User: The target is nitrogen regulatory protein P-II 1 from Aeriscardovia aeriphila.

Target sequence: MKIVTAVIKPECLDACKTALAQAGVRGMTLTSVSGFGQEVGHSEVYRGARYNSDLITRVRIDVVSADEDADTLVNVLVEAAKTGNDGDGFIWVAPLDRVVRINTGDENEAAL

Starting nanobody, numbered sequentially along the chain: QVQLVESGGGLVQAGGSLRLSCAASRRILFLILMAWFRQAPGKEREFVAKIEWSDGTTTYGDSVKGRFTISRDNAEYLVYLQMDSLKPEDTAVYYCAALQKRYSRGRAELKAYWGQGTQVTVSS

Backbone model:
Amino acid sequence: MKIVTAVIKPECLDACKTALAQAGVRGMTLTSVSGFGQEVGHSEVYRGARYNSDLITRVRIDVVSADEDADTLVNVLVEAAKTGNDGDGFIWVAPLDRVVRINTGDENEAAL
Amino acid sequence: QVQLVESGGGLVQAGGSLRLSCAASRRILFLILMAWFRQAPGKEREFVAKIEWSDGTTTYGDSVKGRFTISRDNAEYLVYLQMDSLKPEDTAVYYCAALQKRYSRGRAELKAYWGQGTQVTVSS
């Protein structure tokens, strides 16, 4: 089992969701995240609140996958999130020891 | 690894009917089609029917057209073969197949999955 994780620009989220759905993926986890951008950042203070322009909002997508599907999911996400510009993000693949579908107790590939 | 499991085979008299089912063990990403093939003893494997997964378009082999109907449950990755007006010539092992588009090692490829087969015997 693998987990495929992408950190992408928020404006690419709809394209990624659509491409994953068209591939037959029905389940994913979405997380709003902040990170350092490749742009030179500026910190601004407004009425005592700190605004950091070098903190960039991104979306993290996690997809649980069978081992043989991981490369396909990487390709889907690269093509959907690619603009050719800085800050397009990263995708990584990590092993999972165990996956359990909560409502059925199905494990690993049977859980998908 | 995706597994295909056929069921519903058996013995039936000529003129009778059977319904075969095929279930995938999980969702198949980029599924192109599912199909039925058959192989009688001493003969080559013969195309029976296929269903395109994107739009449900069906195609049949000439020897079964009008008698057999392929259908699906898209959401559950199930495919069915309704076999009516069975003839002794329909006696064979029936195989479920699925065709997938995938990437492996950065290259696009087509992957075929085959079930183990289910015996259909049509007696006179």

Advisor: Every structure and binding effect described here is a computational prediction rather than a measurement.

User: The first mutant has L29P and F30L, in the binder's CDR1. L29 rests against target G24, V25, D69 and L73. F30 touches target A23, T72 and V76, with a backbone hydrogen bond to A23. What happens?

Advisor: It is a poorer predicted binder, with no reliable placement on the target. Proline may distort the loop, though either swap could be responsible. The starting design remains the parent sequence.

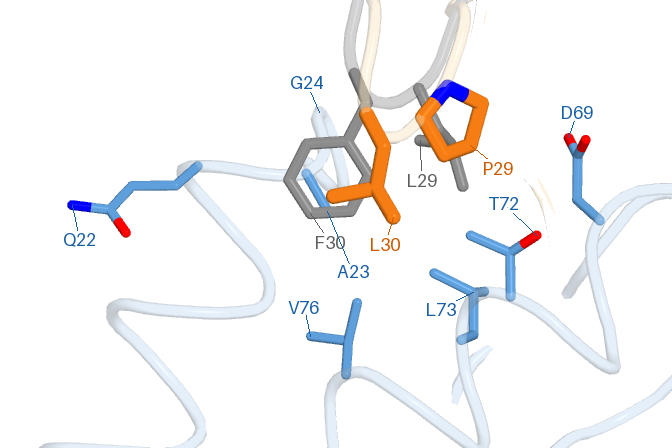
F30L and L29P near target A23, G24, T72 and L73, with old side chains gray, new ones orange and target residues blue. These views use one predicted model apiece and draw its polar contacts as dashes; some don't hold up in repeat predictions, and the text doesn't count them.

User: What about F30L with G106K, in CDR3, where glycine only grazes target D71?

Advisor: This is a better predicted binder, and it becomes the parent sequence. L30 keeps the A23 and T72 contacts but loses V76. K106 brushes target N75, to which binder R105 gains a backbone hydrogen bond. That bond may help, though neither swap can be credited alone. Leucine fitting here points to L29P as the earlier problem.

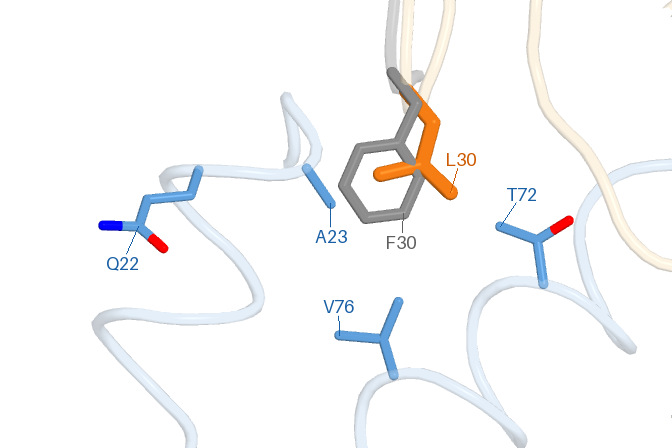
F30L beside target Q22, A23, T72 and V76.

User: Take R102Q and R105F, in CDR3. R102 hardly reaches target T72, while the R105 backbone hydrogen-bonds to target D71 and N75.

Advisor: The mutant is about as good a predicted binder, so the parent sequence stays. Q102 hydrogen-bonds to the backbone of target E68, and binder R27 shifts from target R26 to the V64 backbone. F105 retains both hydrogen bonds, probably because they need no particular side chain.

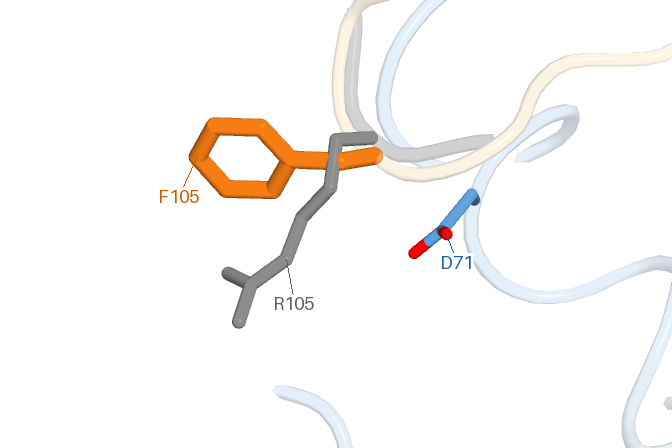
R105F beside target D71.

User: How do R27L and L30F fare? Binder R27 lies against the target's R26 despite their shared positive charge, and L30 meets target A23 and T72.

Advisor: They give a much poorer predicted binder, whose position on the target is uncertain. The starting design accommodates F30, so suspicion falls on R27L. Removing a charge clash might seem helpful, and the contacts don't explain the loss.

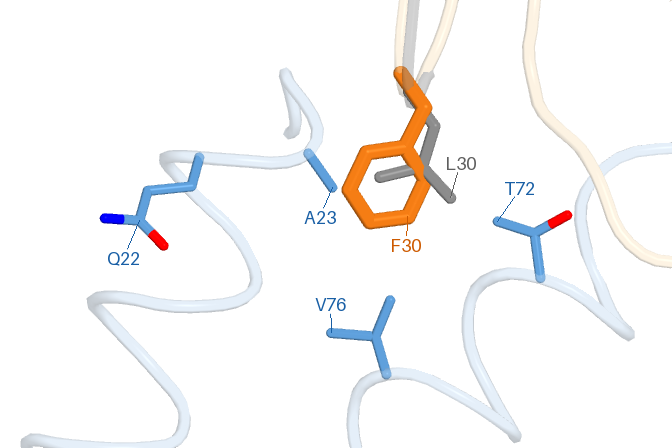
L30F beside target Q22, A23, T72 and V76.

User: Suppose L30I, at that same A23 and T72 contact, comes with Y103F. In CDR3, Y103 lies along the target helix at D71, T72 and N75, and its backbone hydrogen-bonds to T72.

Advisor: The result is a comparable predicted binder, and the parent sequence is retained. I30 and F103 reproduce the old contacts. Position 30 seems to accept several hydrophobic shapes, and the hydroxyl at 103 looks dispensable.

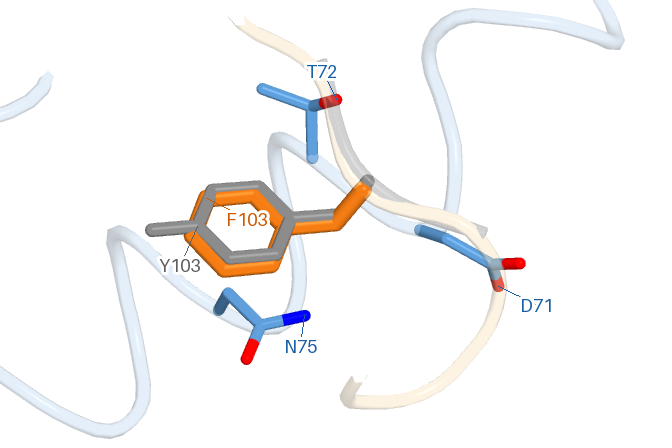
Y103F beside target D71, T72 and N75.

User: And R102Y with Y103D? These replace a faint contact with target T72 and the ring lying on that helix.

Advisor: That mutant is a far poorer predicted binder, and no dependable complex emerges. Aspartate removes the ring and would bring a negative charge near target D71, which plausibly hurts. R102Y may contribute too.

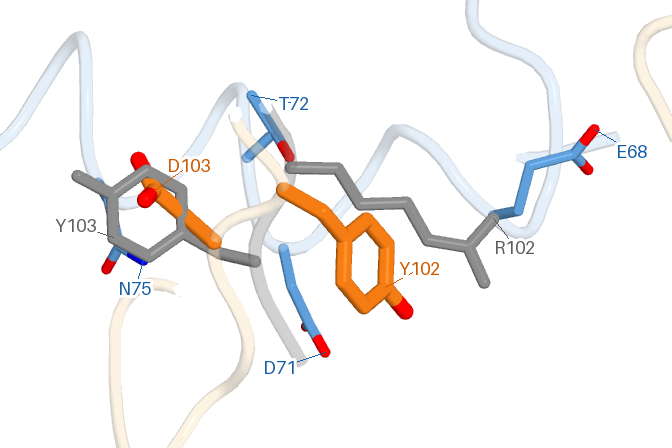
Y103D and R102Y near target E68, D71, T72 and N75.

User: Consider R26F and R102I. The binder's R26, in CDR1, forms salt bridges with target E68, D69 and E109, while R102 just skims T72.

Advisor: It comes out a poorer predicted binder. F26 leans on target E109 and A110, and I102 still only skims T72. Binder R27 leaves target R26 for V64 and L112. The likely cost is that the acidic patch loses its salt bridges and phenylalanine offers no polar group in return.

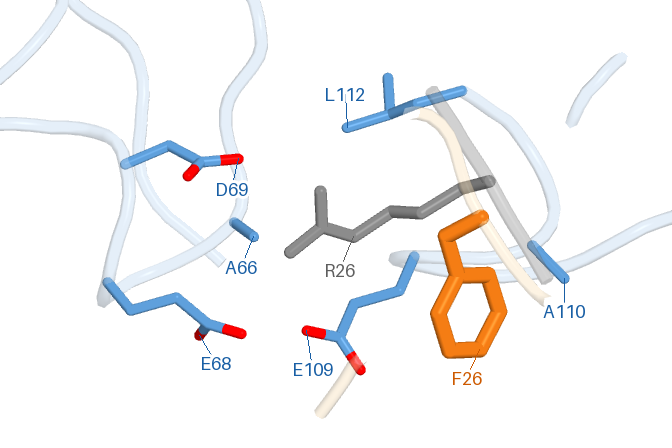
R26F among target A66, E68, D69, E109, A110 and L112.

User: What do L29M and Y103N do? L29 nestles between the target's G24–V25 loop and helix residues D69 and L73, and Y103 covers D71, T72 and N75.

Advisor: They make a much poorer predicted binder that has no well-defined pose. Methionine is hydrophobic but lacks leucine's branched shape, and asparagine offers far less surface than tyrosine. Either change could undermine the fit.

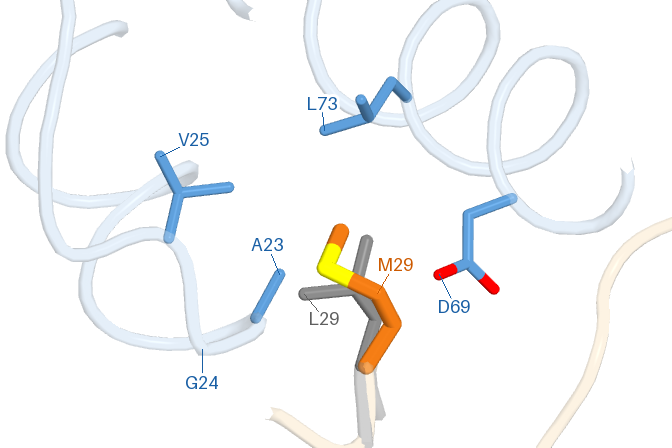
L29M near target A23, G24, V25, D69 and L73.

User: How about S104P and R105H, in CDR3? S104 is at the fringe of target D71, and the R105 backbone bonds to D71 and N75.

Advisor: A far poorer predicted binder results. P104 still only grazes D71, H105 has no lasting target contact, and binder Y103 loses its packing against D71. Since phenylalanine keeps the bonds at 105, proline bending the backbone out of position is a reasonable guess, although histidine may share the blame.

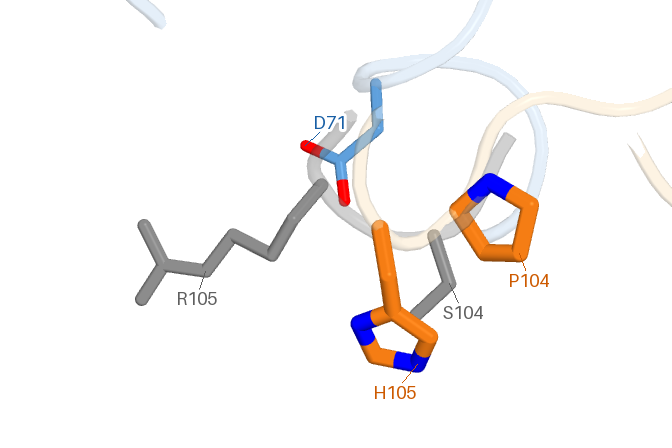
R105H and S104P beside target D71.

User: Now pair L29N with Y103F, changing the leucine against target G24, V25, D69 and L73 and the tyrosine against D71, T72 and N75.

Advisor: This mutant is a much poorer predicted binder and cannot be placed with confidence. Y103F is tolerated alongside L30I, so L29N is the likelier cause. Asparagine is close to leucine in size, but its polar amide probably suits the hydrophobic V25 and L73 poorly.

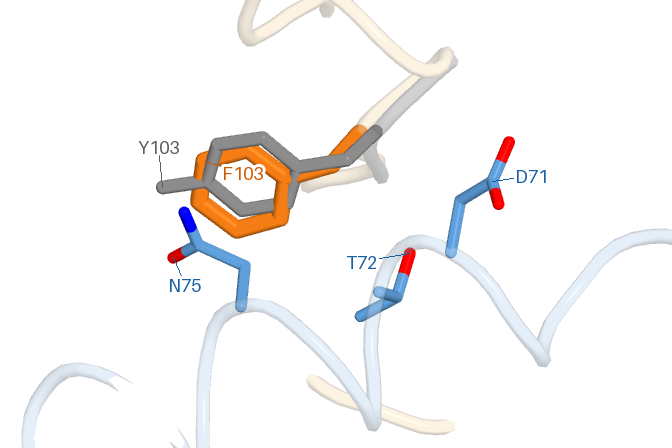
Y103F next to target D71, T72 and N75.

User: What comes of Y103T and S104K? Y103 spans target D71, T72 and N75, whereas S104 scarcely meets D71.

Advisor: The pair yields a poorer predicted binder. T103 keeps its backbone bond to T72 and still touches D71 and N75, but no longer packs against T72. K104 forms no salt bridge with D71, and binder R105 loses its bond to N75. Threonine may be too small to seat the loop as a ring does.

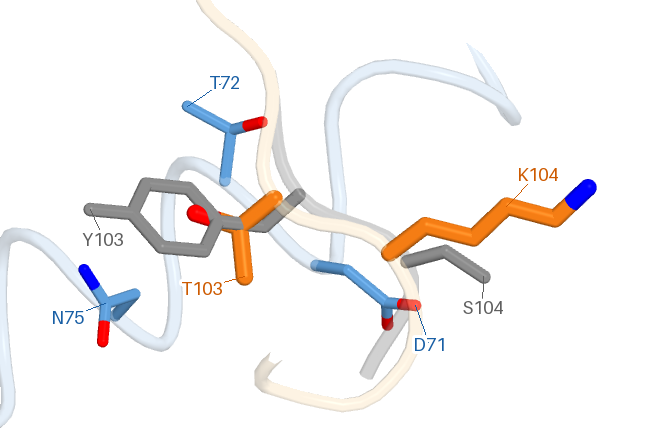
Y103T and S104K near target D71, T72 and N75.

User: Take K101L and R105G, both in CDR3. K101 has no consistent target contact, and R105 reaches target D71 and N75 through its backbone.

Advisor: It is essentially as good a predicted binder, leaving the parent sequence in place. L101 makes no stable contact either, and G105 preserves both hydrogen bonds. Since glycine has no side chain, this supports the idea that the backbone does the work at 105.

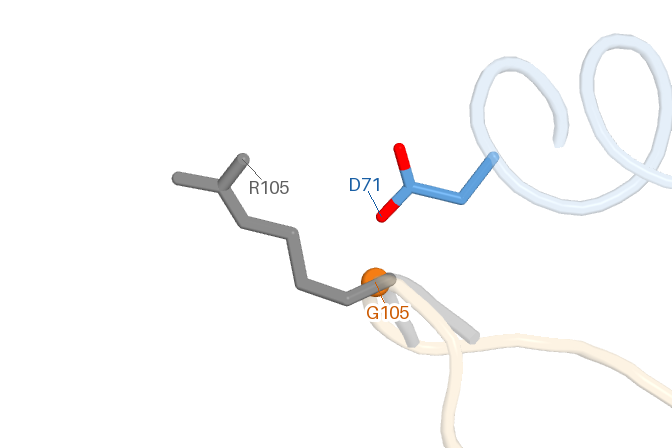
R105G beside target D71.

User: What if R26K comes with L29W? Binder R26 pairs with target E68, D69 and E109, and L29 sits against G24, V25, D69 and L73.

Advisor: Then the mutant is a far poorer predicted binder, without a trustworthy pose. Lysine keeps the charge, though with fewer hydrogen-bond donors than arginine. Tryptophan may well be too bulky for leucine's niche, but the two effects can't be separated.

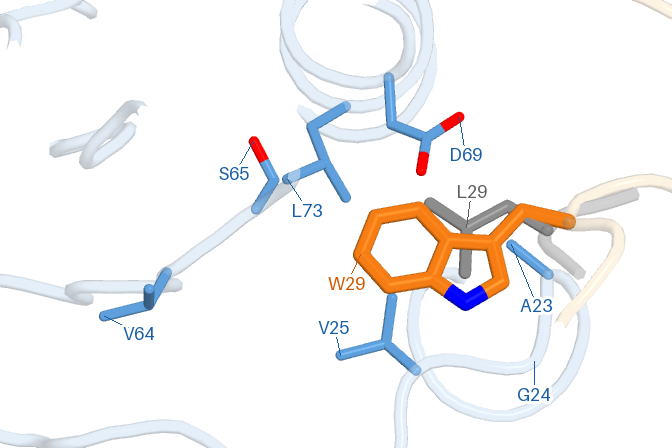
L29W near target G24, V25, V64, D69 and L73.

User: And R26D with R105H? The old residues supply the salt bridges to target E68, D69 and E109 and the backbone bonds to D71 and N75.

Advisor: Together they give a poorer predicted binder. D26 sits near the like-charged target E109, H105 bonds only to D71, and binder R27 parts from target R26. Trading attraction for repulsion is the likely penalty, although both mutants with H105 also lose the N75 bond.

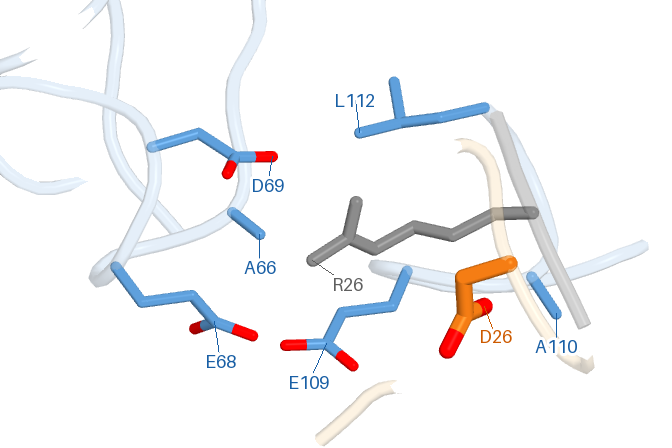
R26D among target A66, E68, D69, E109, A110 and L112.

User: How does a mutant with R26G and L29F compare? It replaces the arginine at the target's acidic patch and the leucine beside target V25 and L73.

Advisor: It is a much poorer predicted binder, and its binding position is unresolved. Glycine cannot make those salt bridges, and phenylalanine may crowd the niche. Every replacement of L29 so far accompanies a lost pose, which suggests a close fit for leucine, though each comes with a second swap.

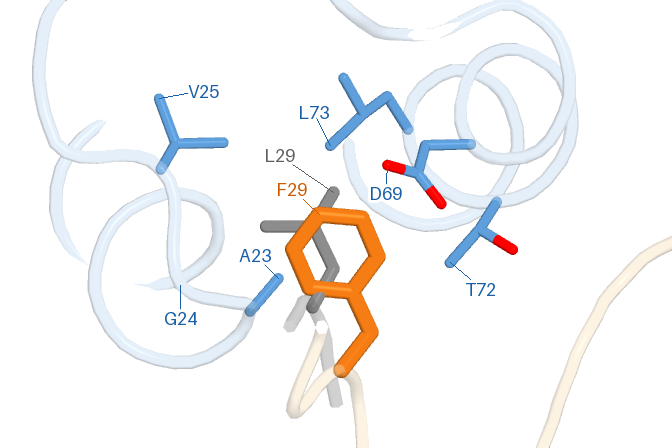
L29F near target G24, V25, D69, T72 and L73.

User: Consider R27F and R102P. Binder R27 rests on the target's R26, and binder R102 makes only glancing contact with T72.

Advisor: The outcome is a far poorer predicted binder with no convincing docked arrangement. Proline could strain CDR3 just ahead of Y103. Both hydrophobic replacements of R27 also accompany a lost pose, so that arginine may matter more than its contacts suggest.

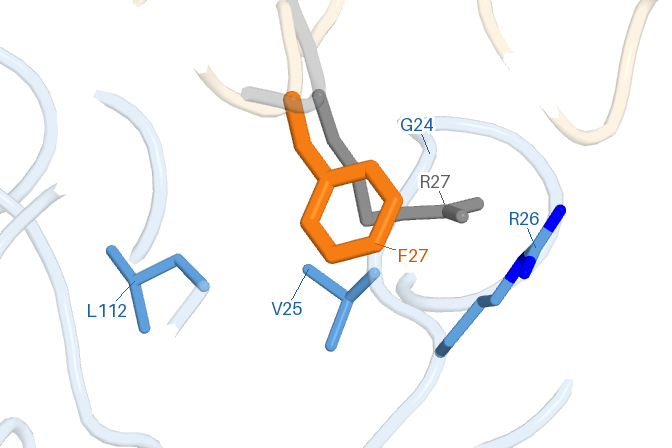
R27F, laid onto the parent sequence's pose, near target G24, V25, R26 and L112.

User: What about R26Y and Q100R? Binder R26 has its salt bridges to target E68, D69 and E109, and Q100, in CDR3, only brushes D69.

Advisor: This mutant is a better predicted binder and becomes the parent sequence. Y26 lies against target A66, E109 and L112 and hydrogen-bonds to E68 and E109, while R100 forms a salt bridge with D69. Binder Q1 and V2 gain contacts with E68, and R27 moves from target R26 to L112.

The swaps may complement each other: tyrosine adds packing plus a hydroxyl that phenylalanine lacks, while R100 takes over pairing with D69. Neither is tested alone, so the credit can't be divided.

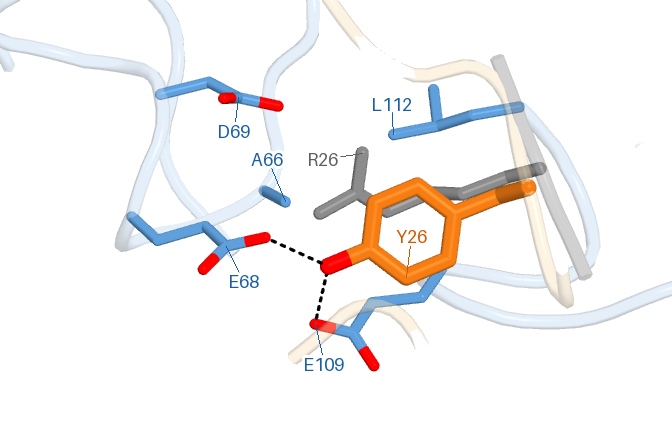
R26Y among target A66, E68, D69, E109 and L112.

User: Which design is best overall, and what does this target want from a binder?

Advisor: The best carries R26Y, F30L, Q100R and G106K. It is a far better predicted binder than the start, with a moderately confident modelled interface.

Final sequence: QVQLVESGGGLVQAGGSLRLSCAASYRILLLILMAWFRQAPGKEREFVAKIEWSDGTTTYGDSVKGRFTISRDNAEYLVYLQMDSLKPEDTAVYYCAALRKRYSRKRAELKAYWGQGTQVTVSS

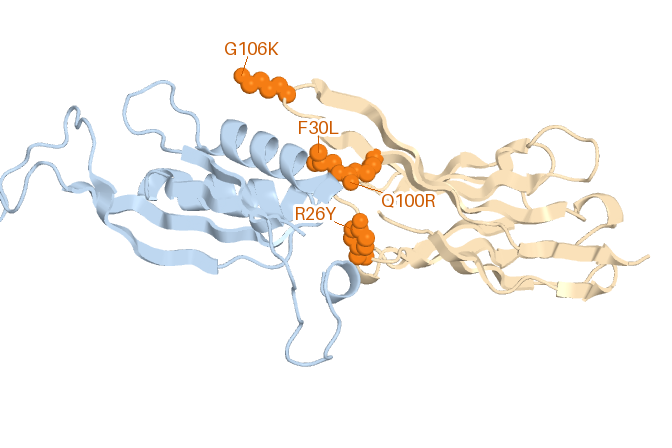
The whole final complex, with the target pale blue, the binder pale orange and side chains that differ from the start as orange spheres.

The predictions favor a binder that covers the target's E68–N75 helical stretch and the neighboring A23–V25 segment. In CDR1, that means leucine at 29, against target V25 and L73, and a hydrophobic residue such as leucine or isoleucine at 30, whose backbone bonds to A23. In CDR3, they favor an aromatic ring at 103, over target D71, T72 and N75. Position 105 works through its backbone and accepts arginine, phenylalanine or glycine.

The target's acidic E68, D69 and E109 appear to want hydrogen-bond donors and positive charge. In the best design, binder Y26 and R100 supply these, helped by an R102 salt bridge and a Y113 hydrogen bond to E68. Binder R27 is worth keeping, and ends up contacting target V64 and L112.

With the caution that all swaps come in pairs, the predictions disfavor replacing L29, hydrophobic residues at 27, small polar residues at 103, histidine at 105, acidic side chains facing the target's acidic residues, and proline in the contacting loops.